# Side-chain chemistry at the surface of a bacterial histidine phosphatase

A site that mixes arginine, lysine and histidine with aromatic rings and prolines sets a binder two tasks. Polar groups need partners to replace the water they lose on binding, while nonpolar faces need side chains of matching shape. The target here, a bacterial histidine phosphatase family protein, presented such a surface, built mostly from loops.

Target sequence: MKTLYLVRHAKSSWNFPELPDDKRPLNKRGKRSAPVMGERLLKRQVLPDLLLSSPAKRALDTSIIIADVIGYPEKRIQTDSGIYHAASHLLLNIVRKTNDSINSLMMFGHNPGFTDFANRLANTDIWNIPTCGVFACVFHTEHWSNVDFGKGEVLFYDYPKRKSDTP

Starting minibinder of 80 residues: SLARLRGLPLDELEDLAERSAEAVEADVGDDEDANDVDSQIARRVRELMDENRGSTDDAERRRILLEALALFMIYFERNQ

All structures and binding outcomes were computed, with no affinity measurements behind them. Each candidate carried one or more swaps made on the running best and was compared with it.

In the starting model, the binder's second helix lay along target Trp127, Asn128, Pro130, Thr131 and Tyr159. The following loop met target Arg29, the third helix reached target Lys11, and the binder's C-terminal residues contacted target Arg8, His9, Trp14 and Arg58, among others.

## The second helix and its adjoining loop

With Asp31Glu, the modelled complex seemed about as tightly bound as the start. Binder Asp31, in the loop, had formed salt bridges with target Arg29 and Arg32. Glutamate, longer by one methylene, kept the bridge and packing with Arg29 but lost the bridge to Arg32. The extra reach brought no evident benefit, and the starting design remained the running best.

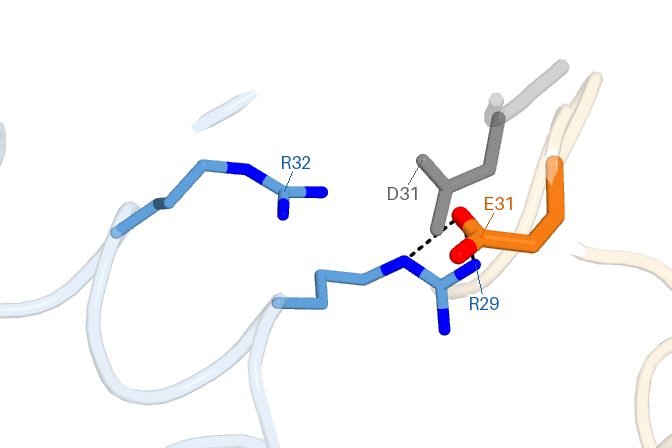
Asp31Glu, with the old side chain in gray, the new one in orange, and target Arg29 and Arg32 in blue. Only one of the repeated predictions is pictured each time, with dashes for its possible hydrogen bonds; only those that persist from model to model count as bonds in the text.

Introducing Glu25Val gave looser predicted binding. Binder Glu25, on the second helix, had only grazed target Lys161, and valine made no lasting contact. Binder Asp27 gained a salt bridge to target Lys11, while binder Asp31 stopped packing against target Arg29. The cost may have come from removing negative charge near a basic surface, or from valine's low helix propensity. The swap was dropped.

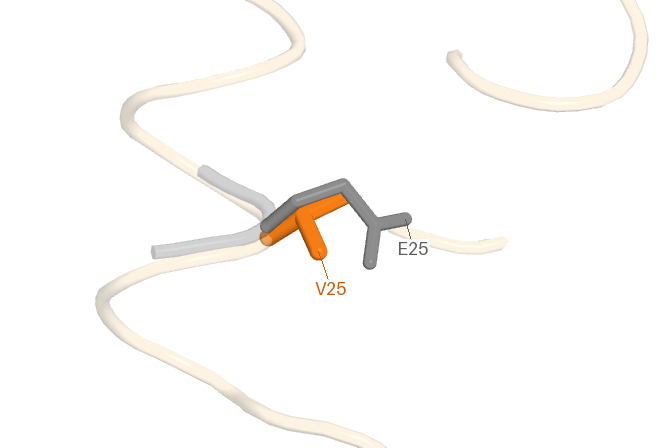
Glu25Val, with no target residue near enough to be drawn.

Glu25Arg + Asp27Leu + Phe76Leu was predicted to be a far worse binder and was discarded. No reliable pose emerged, so only the earlier contacts offered clues. Binder Asp27 had hydrogen-bonded to the side chain and backbone of target Thr131, which a leucine side chain cannot do. Binder Phe76, on the fourth helix, had rested against target Asn128, and the swap at position 25 reversed a charge near target Lys161. Any of these changes could have contributed.

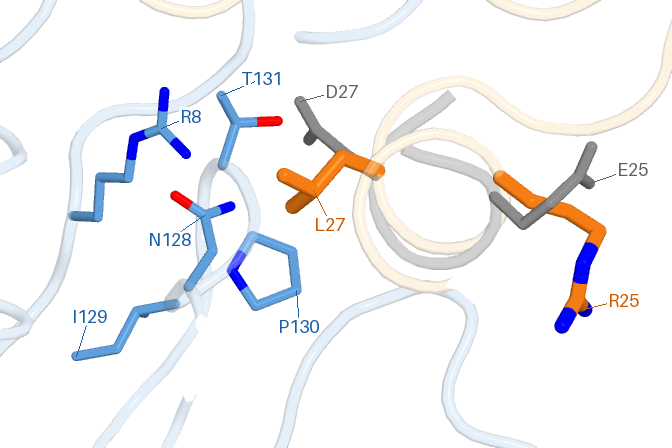
Asp27Leu and Glu25Arg laid onto the earlier pose, with target Arg8, Asn128, Ile129, Pro130 and Thr131.

After Ala26Ile, the binder was expected to bind more tightly. Alanine at this second-helix position had packed against target Tyr159, whereas isoleucine reached both Tyr159 and Pro130. The backbone of binder Glu25 also gained a hydrogen bond to target Lys161. The larger hydrocarbon side chain probably covered the two rings more fully, shielding them from water. This candidate became the running best.

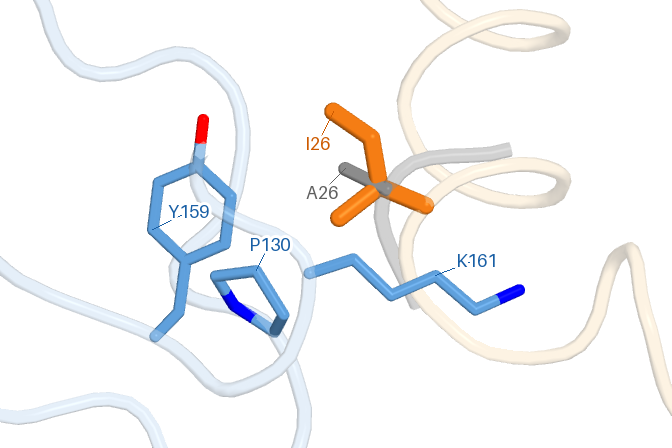
Ala26Ile beside target Pro130, Tyr159 and Lys161.

When it came to Ala23Gln, predicted binding got worse. Binder Ala23 had sat against target Asn128; glutamine kept that contact, added a hydrogen bond to it and reached target Pro130. Elsewhere, binder Tyr75 met target Lys11, but the backbone of binder Gln80 lost its hydrogen bond to target Arg58. Extra bulk on the second helix may have disturbed the seating of the C-terminus, outweighing the local gains. Alanine was retained.

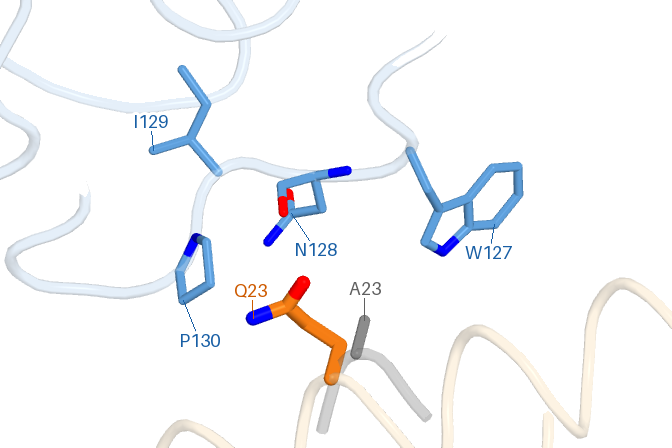
Ala23Gln with target Trp127, Asn128, Ile129 and Pro130.

## The C-terminal end and the tryptophan contacts

The computed result for Asn79Arg was much weaker binding. Binder Asn79, on the fourth helix, had hydrogen-bonded to target Lys11 and, through its backbone, to target Arg8. The arginine candidate could not be placed with confidence. A long, positive side chain was plausibly both crowded and repelled between these basic residues, and the swap was not kept.

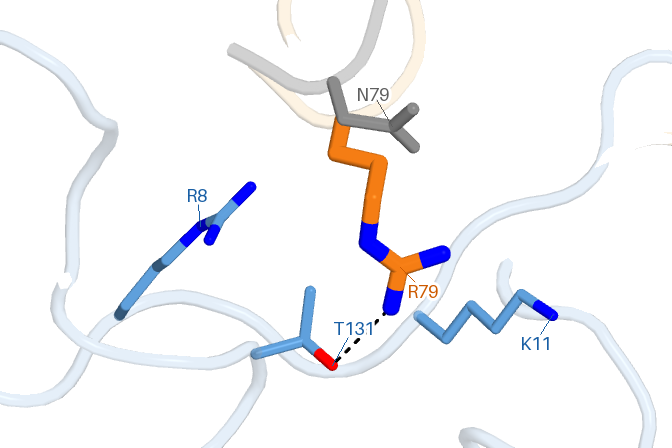
Asn79Arg near target Arg8, Lys11 and Thr131.

With Ser20Asn, the modelled complex seemed more tightly bound. Serine on the second helix had scarcely reached target Trp127, while asparagine both packed against it and hydrogen-bonded to it. The slightly longer amide apparently bridged the gap while keeping polar character. Asn20 joined Ile26 in the running best.

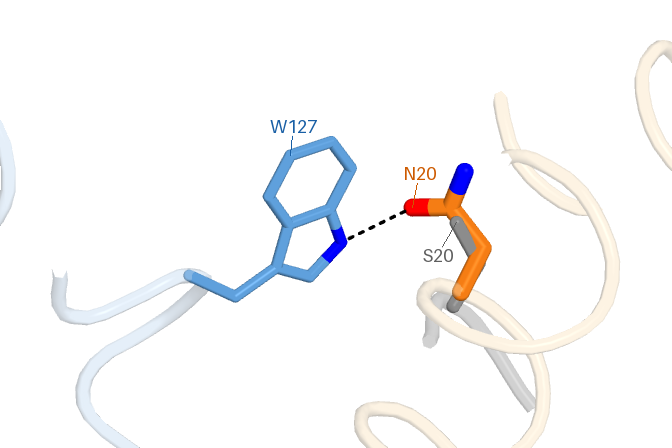
Ser20Asn next to target Trp127.

Introducing Arg19Lys + Glu25Lys + Asp38Glu gave far looser predicted binding. Binder Lys19 lay against target Trp127 as arginine had, but Lys25 lost the backbone hydrogen bond to target Lys161. On the third helix, Glu38 gave up the aspartate's salt bridge to target Lys11, instead packing against Lys11 and target Trp14 and hydrogen-bonding to the latter. Binder Asn20 also lost its hydrogen bond to Trp127. New links from binder Asp27 and Tyr75 to Lys11 evidently did not compensate. The charge reversal and the lost bridge were both plausible causes, neither isolated, and the candidate was set aside.

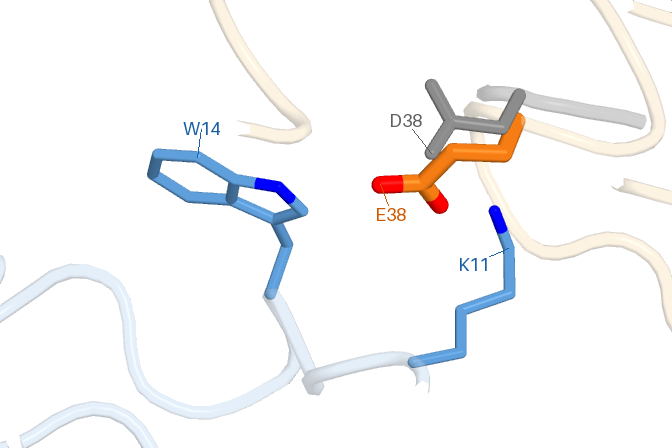
Asp38Glu with target Lys11 and Trp14.

Pro9Ser + Ser39Val + Gln80Arg was predicted to be a better binder. Binder positions 9, in a loop, and 39, on the third helix, had no persistent target contact before or after. The terminal Arg80 kept glutamine's backbone hydrogen bonds to target His9 and Arg58 and its packing against target Pro112, and also reached target His85. Binder Asp30 gained a salt bridge to target Arg29 and contact with target Lys161. Arginine's long side chain and flat guanidinium group can lie well against a histidine ring, although the gain could not be assigned to one swap. All three were carried forward.

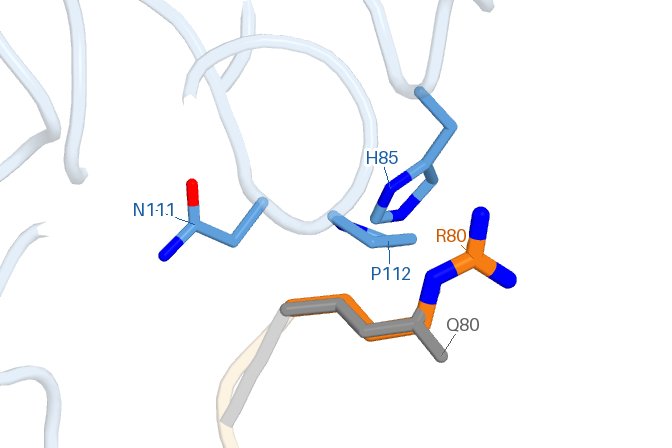
Gln80Arg with target His85, Asn111 and Pro112.

## The helical face along Trp127 and Thr131 of the target

After Leu5Tyr + Asp27Glu, the binder was expected to bind more tightly. Position 5, on the binder's first helix, made no stable target contact with either side chain. Binder Glu27 preserved the hydrogen bonds to the side chain and backbone of target Thr131 and added packing against target Lys11, though its backbone no longer bonded to target Arg29. Binder Glu25 lost its hydrogen bond to target Lys161, and binder Asp30 its packing there. The longer acid may have fitted better between Thr131 and Lys11, but an indirect effect of Tyr5 could not be excluded. Both swaps entered the running best.

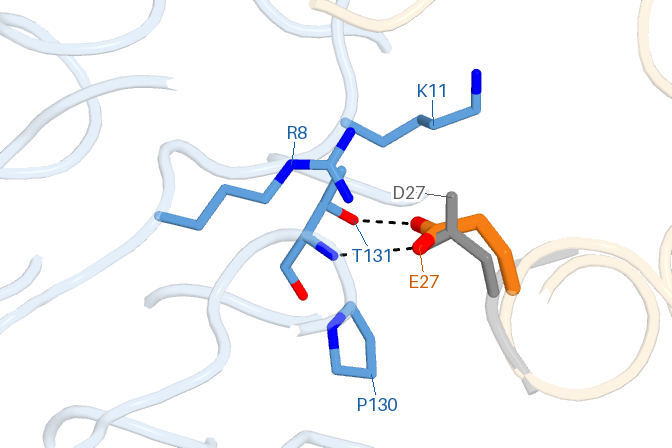
Asp27Glu among target Arg8, Lys11, Pro130 and Thr131.

As for Leu16Val + Val28Glu, predicted binding stayed about where it was. Binder Val16 touched target Trp127 as leucine had. At the other end of the second helix, Val28 had brushed target Lys11, and glutamate found no regular partner. The pose shifted, however: binder Glu25 gained a salt bridge to target Arg8 and hydrogen bonds to target Arg29 and Thr131, while binder Asn20 and Ile26 lost their packing. These changes appeared to offset one another, and the running best stood.

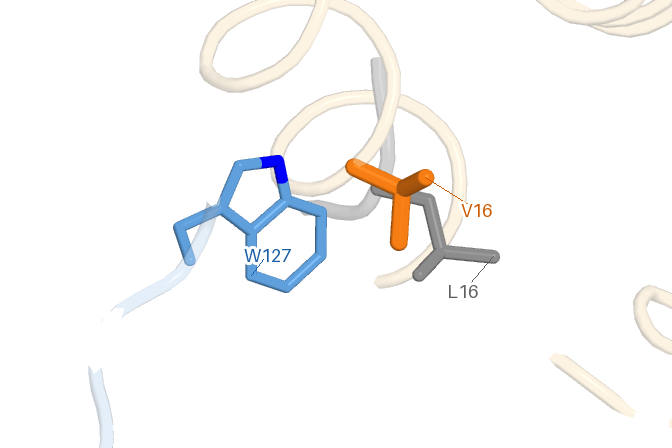
Leu16Val beside target Trp127.

The computed result for Val28Glu alone was weaker binding. Glutamate again lost valine's light touch on target Lys11, and the pose moved to give binder Glu25 the same new partners. Binder Asn20 lost both its hydrogen bond and its packing with target Trp127, and binder Ile26 left target Pro130. The acid thus seemed to unseat the helix without contributing a contact of its own, and it was not kept. Leu16Val had apparently softened this penalty, for reasons the contacts at position 16 did not reveal.

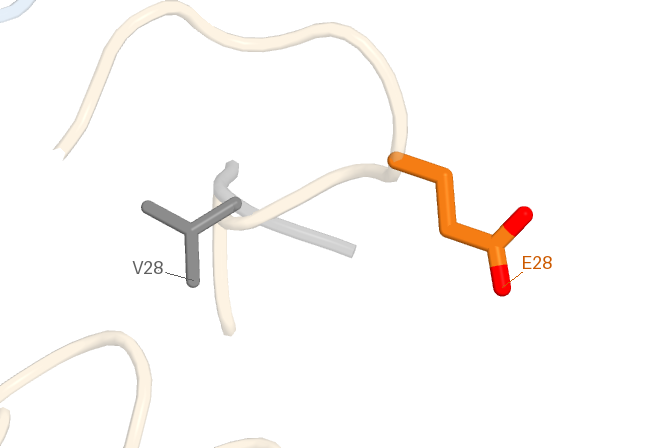
Val28Glu with the old binder laid onto the new pose, and no target residue close enough to be drawn.

## The basic residues and histidines of the target

With Asp38Lys, the modelled complex seemed far more loosely bound. Binder Asp38 had formed a salt bridge with target Lys11; lysine instead hydrogen-bonded to the backbone of target Ser12 and leaned on target Trp14. Binder Val37 and Ile41 also met Trp14 and the backbone of binder Glu27 bonded to Lys11, but binder Asn79 lost its hydrogen bond to that lysine. Replacing an attractive charge pair with like charges probably cost more than the added contacts returned. Aspartate stayed.

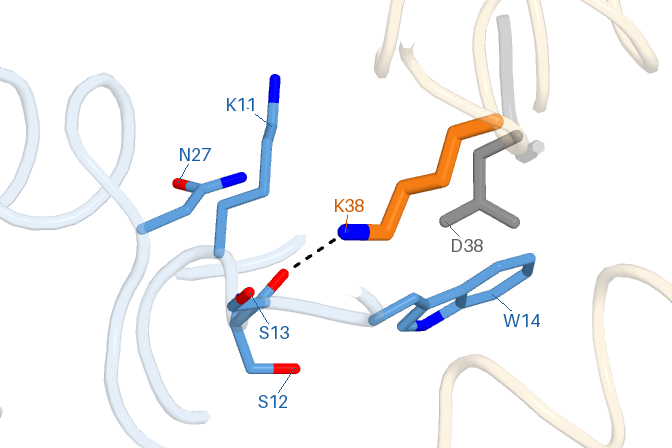
Asp38Lys with target Lys11, Ser12, Ser13, Trp14 and Asn27.

Introducing Arg80His gave much looser predicted binding. The terminal histidine kept the backbone hydrogen bonds to target His9 and Arg58 and the packing against target His85, and it added contact with target Pro112. The contacts therefore did not explain the loss. Arginine's length or other features of its side chain may have mattered, and it was retained.

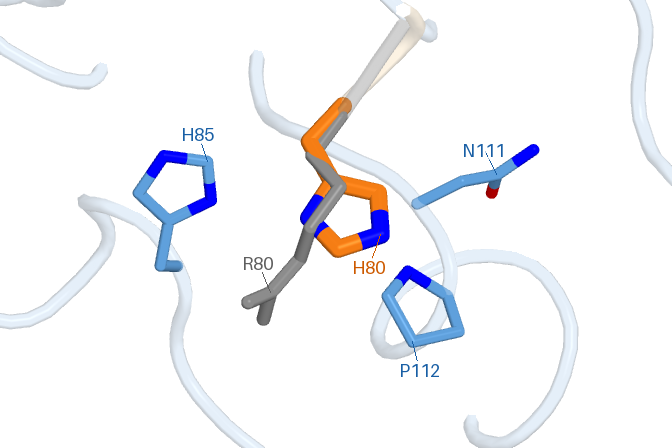
Arg80His with target His85, Asn111 and Pro112.

## The end of the second helix and the acidic loop

Val28Glu + Glu51Ala was predicted to be a worse binder. Position 51, on the binder's third helix, had no sustained target contact as either residue, and Glu28 lacked even valine's slight contact with target Lys11. The pose shifted again, bringing binder Glu25 to target Arg8, Lys11 and Arg29 while separating binder Asn20 from target Trp127 and binder Ile26 from target Pro130. The resemblance to Val28Glu alone suggested that this swap drove the loss. Neither was adopted.

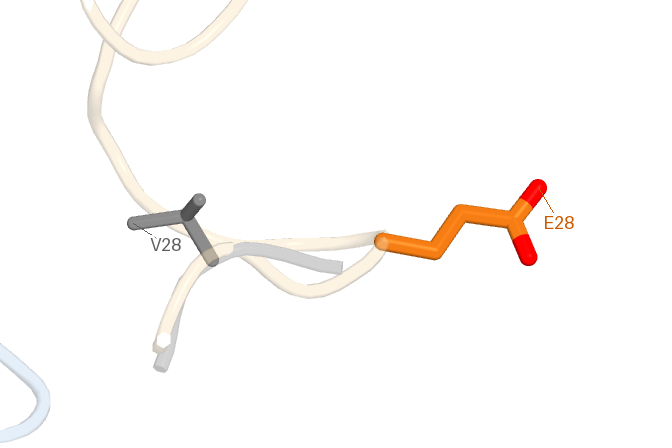
Val28Glu in this candidate, with the old binder overlaid on the new pose and no target residue within drawing distance.

After Ile26Ala + Asp30Ser + Arg80Met, the binder was expected to bind far more loosely. Its position on the target could not be modelled reliably. Binder Ile26 had covered target Pro130 and Tyr159, Asp30 had formed salt bridges with target Arg29 and Lys161, and Arg80 had lain against target His85. The swaps undid an earlier gain in hydrophobic bulk and removed two charged groups, but their separate costs were unresolved. The candidate was rejected.

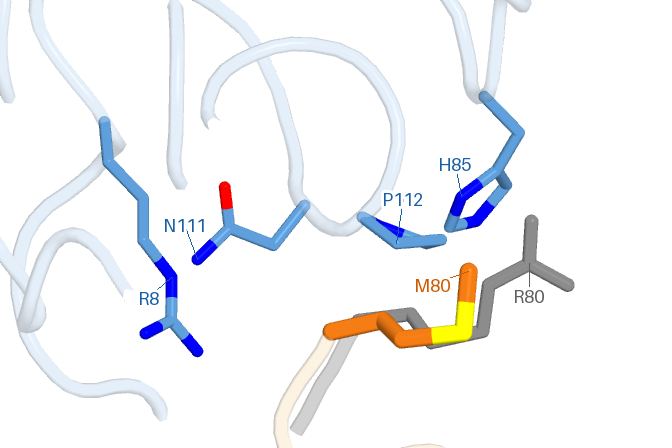
Arg80Met with target Arg8, His85, Asn111 and Pro112.

When it came to Asp31Ser, predicted binding remained about the same. The salt bridge from binder Asp31 to target Arg29 gave way to a glancing contact. That bridge seemed dispensable, perhaps because neighbouring binder Asp30 also paired with Arg29 in the running best, which was left unchanged.

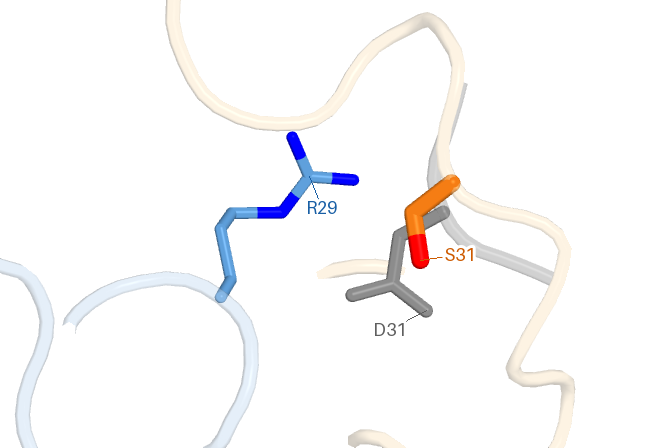
Asp31Ser beside target Arg29.

## The whole interface

The best design overall carried Leu5Tyr + Pro9Ser + Ser20Asn + Ala26Ile + Asp27Glu + Ser39Val + Gln80Arg. It was predicted to bind far better than the start, with a confidently modelled interface.

Final sequence: SLARYRGLSLDELEDLAERNAEAVEIEVGDDEDANDVDVQIARRVRELMDENRGSTDDAERRRILLEALALFMIYFERNR

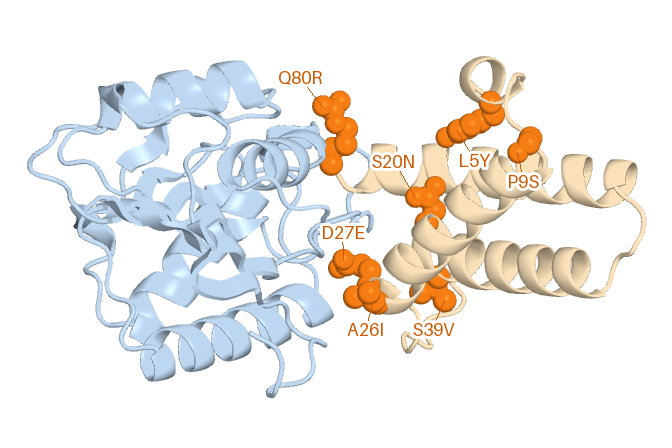
The final complex, with the target in pale blue, the binder in pale orange and side chains that differ from the start as orange spheres.

Along the binder's second helix, the predictions favored an amide at position 20 for target Trp127, a small residue at 23 against target Asn128, and a bulky hydrophobic residue at 26 over target Pro130 and Tyr159. Position 27 was best served by an acid able to hydrogen-bond with target Thr131, glutamate having improved the design alongside Tyr5. Binder Leu16 and Arg19 completed the packing around Trp127.

Facing the target's basic residues, the favored design kept Glu25, used Asp30 to pair with target Arg29 and Lys161, and engaged target Lys11 through Asp38 and the small, neutral Asn79. Binder position 31 tolerated either acid or serine. At the C-terminus, binder Arg78 lay against target Trp14, and arginine was strongly preferred to histidine at position 80, where the backbone bonded to target His9 and Arg58.

The predictions argued against positive charge at binder positions 38 and 79, loss of the acid at 25, glutamine at 23 and glutamate at 28. They tended to favor side chains that extended existing contacts while preserving the pose and the salt bridge to target Lys11.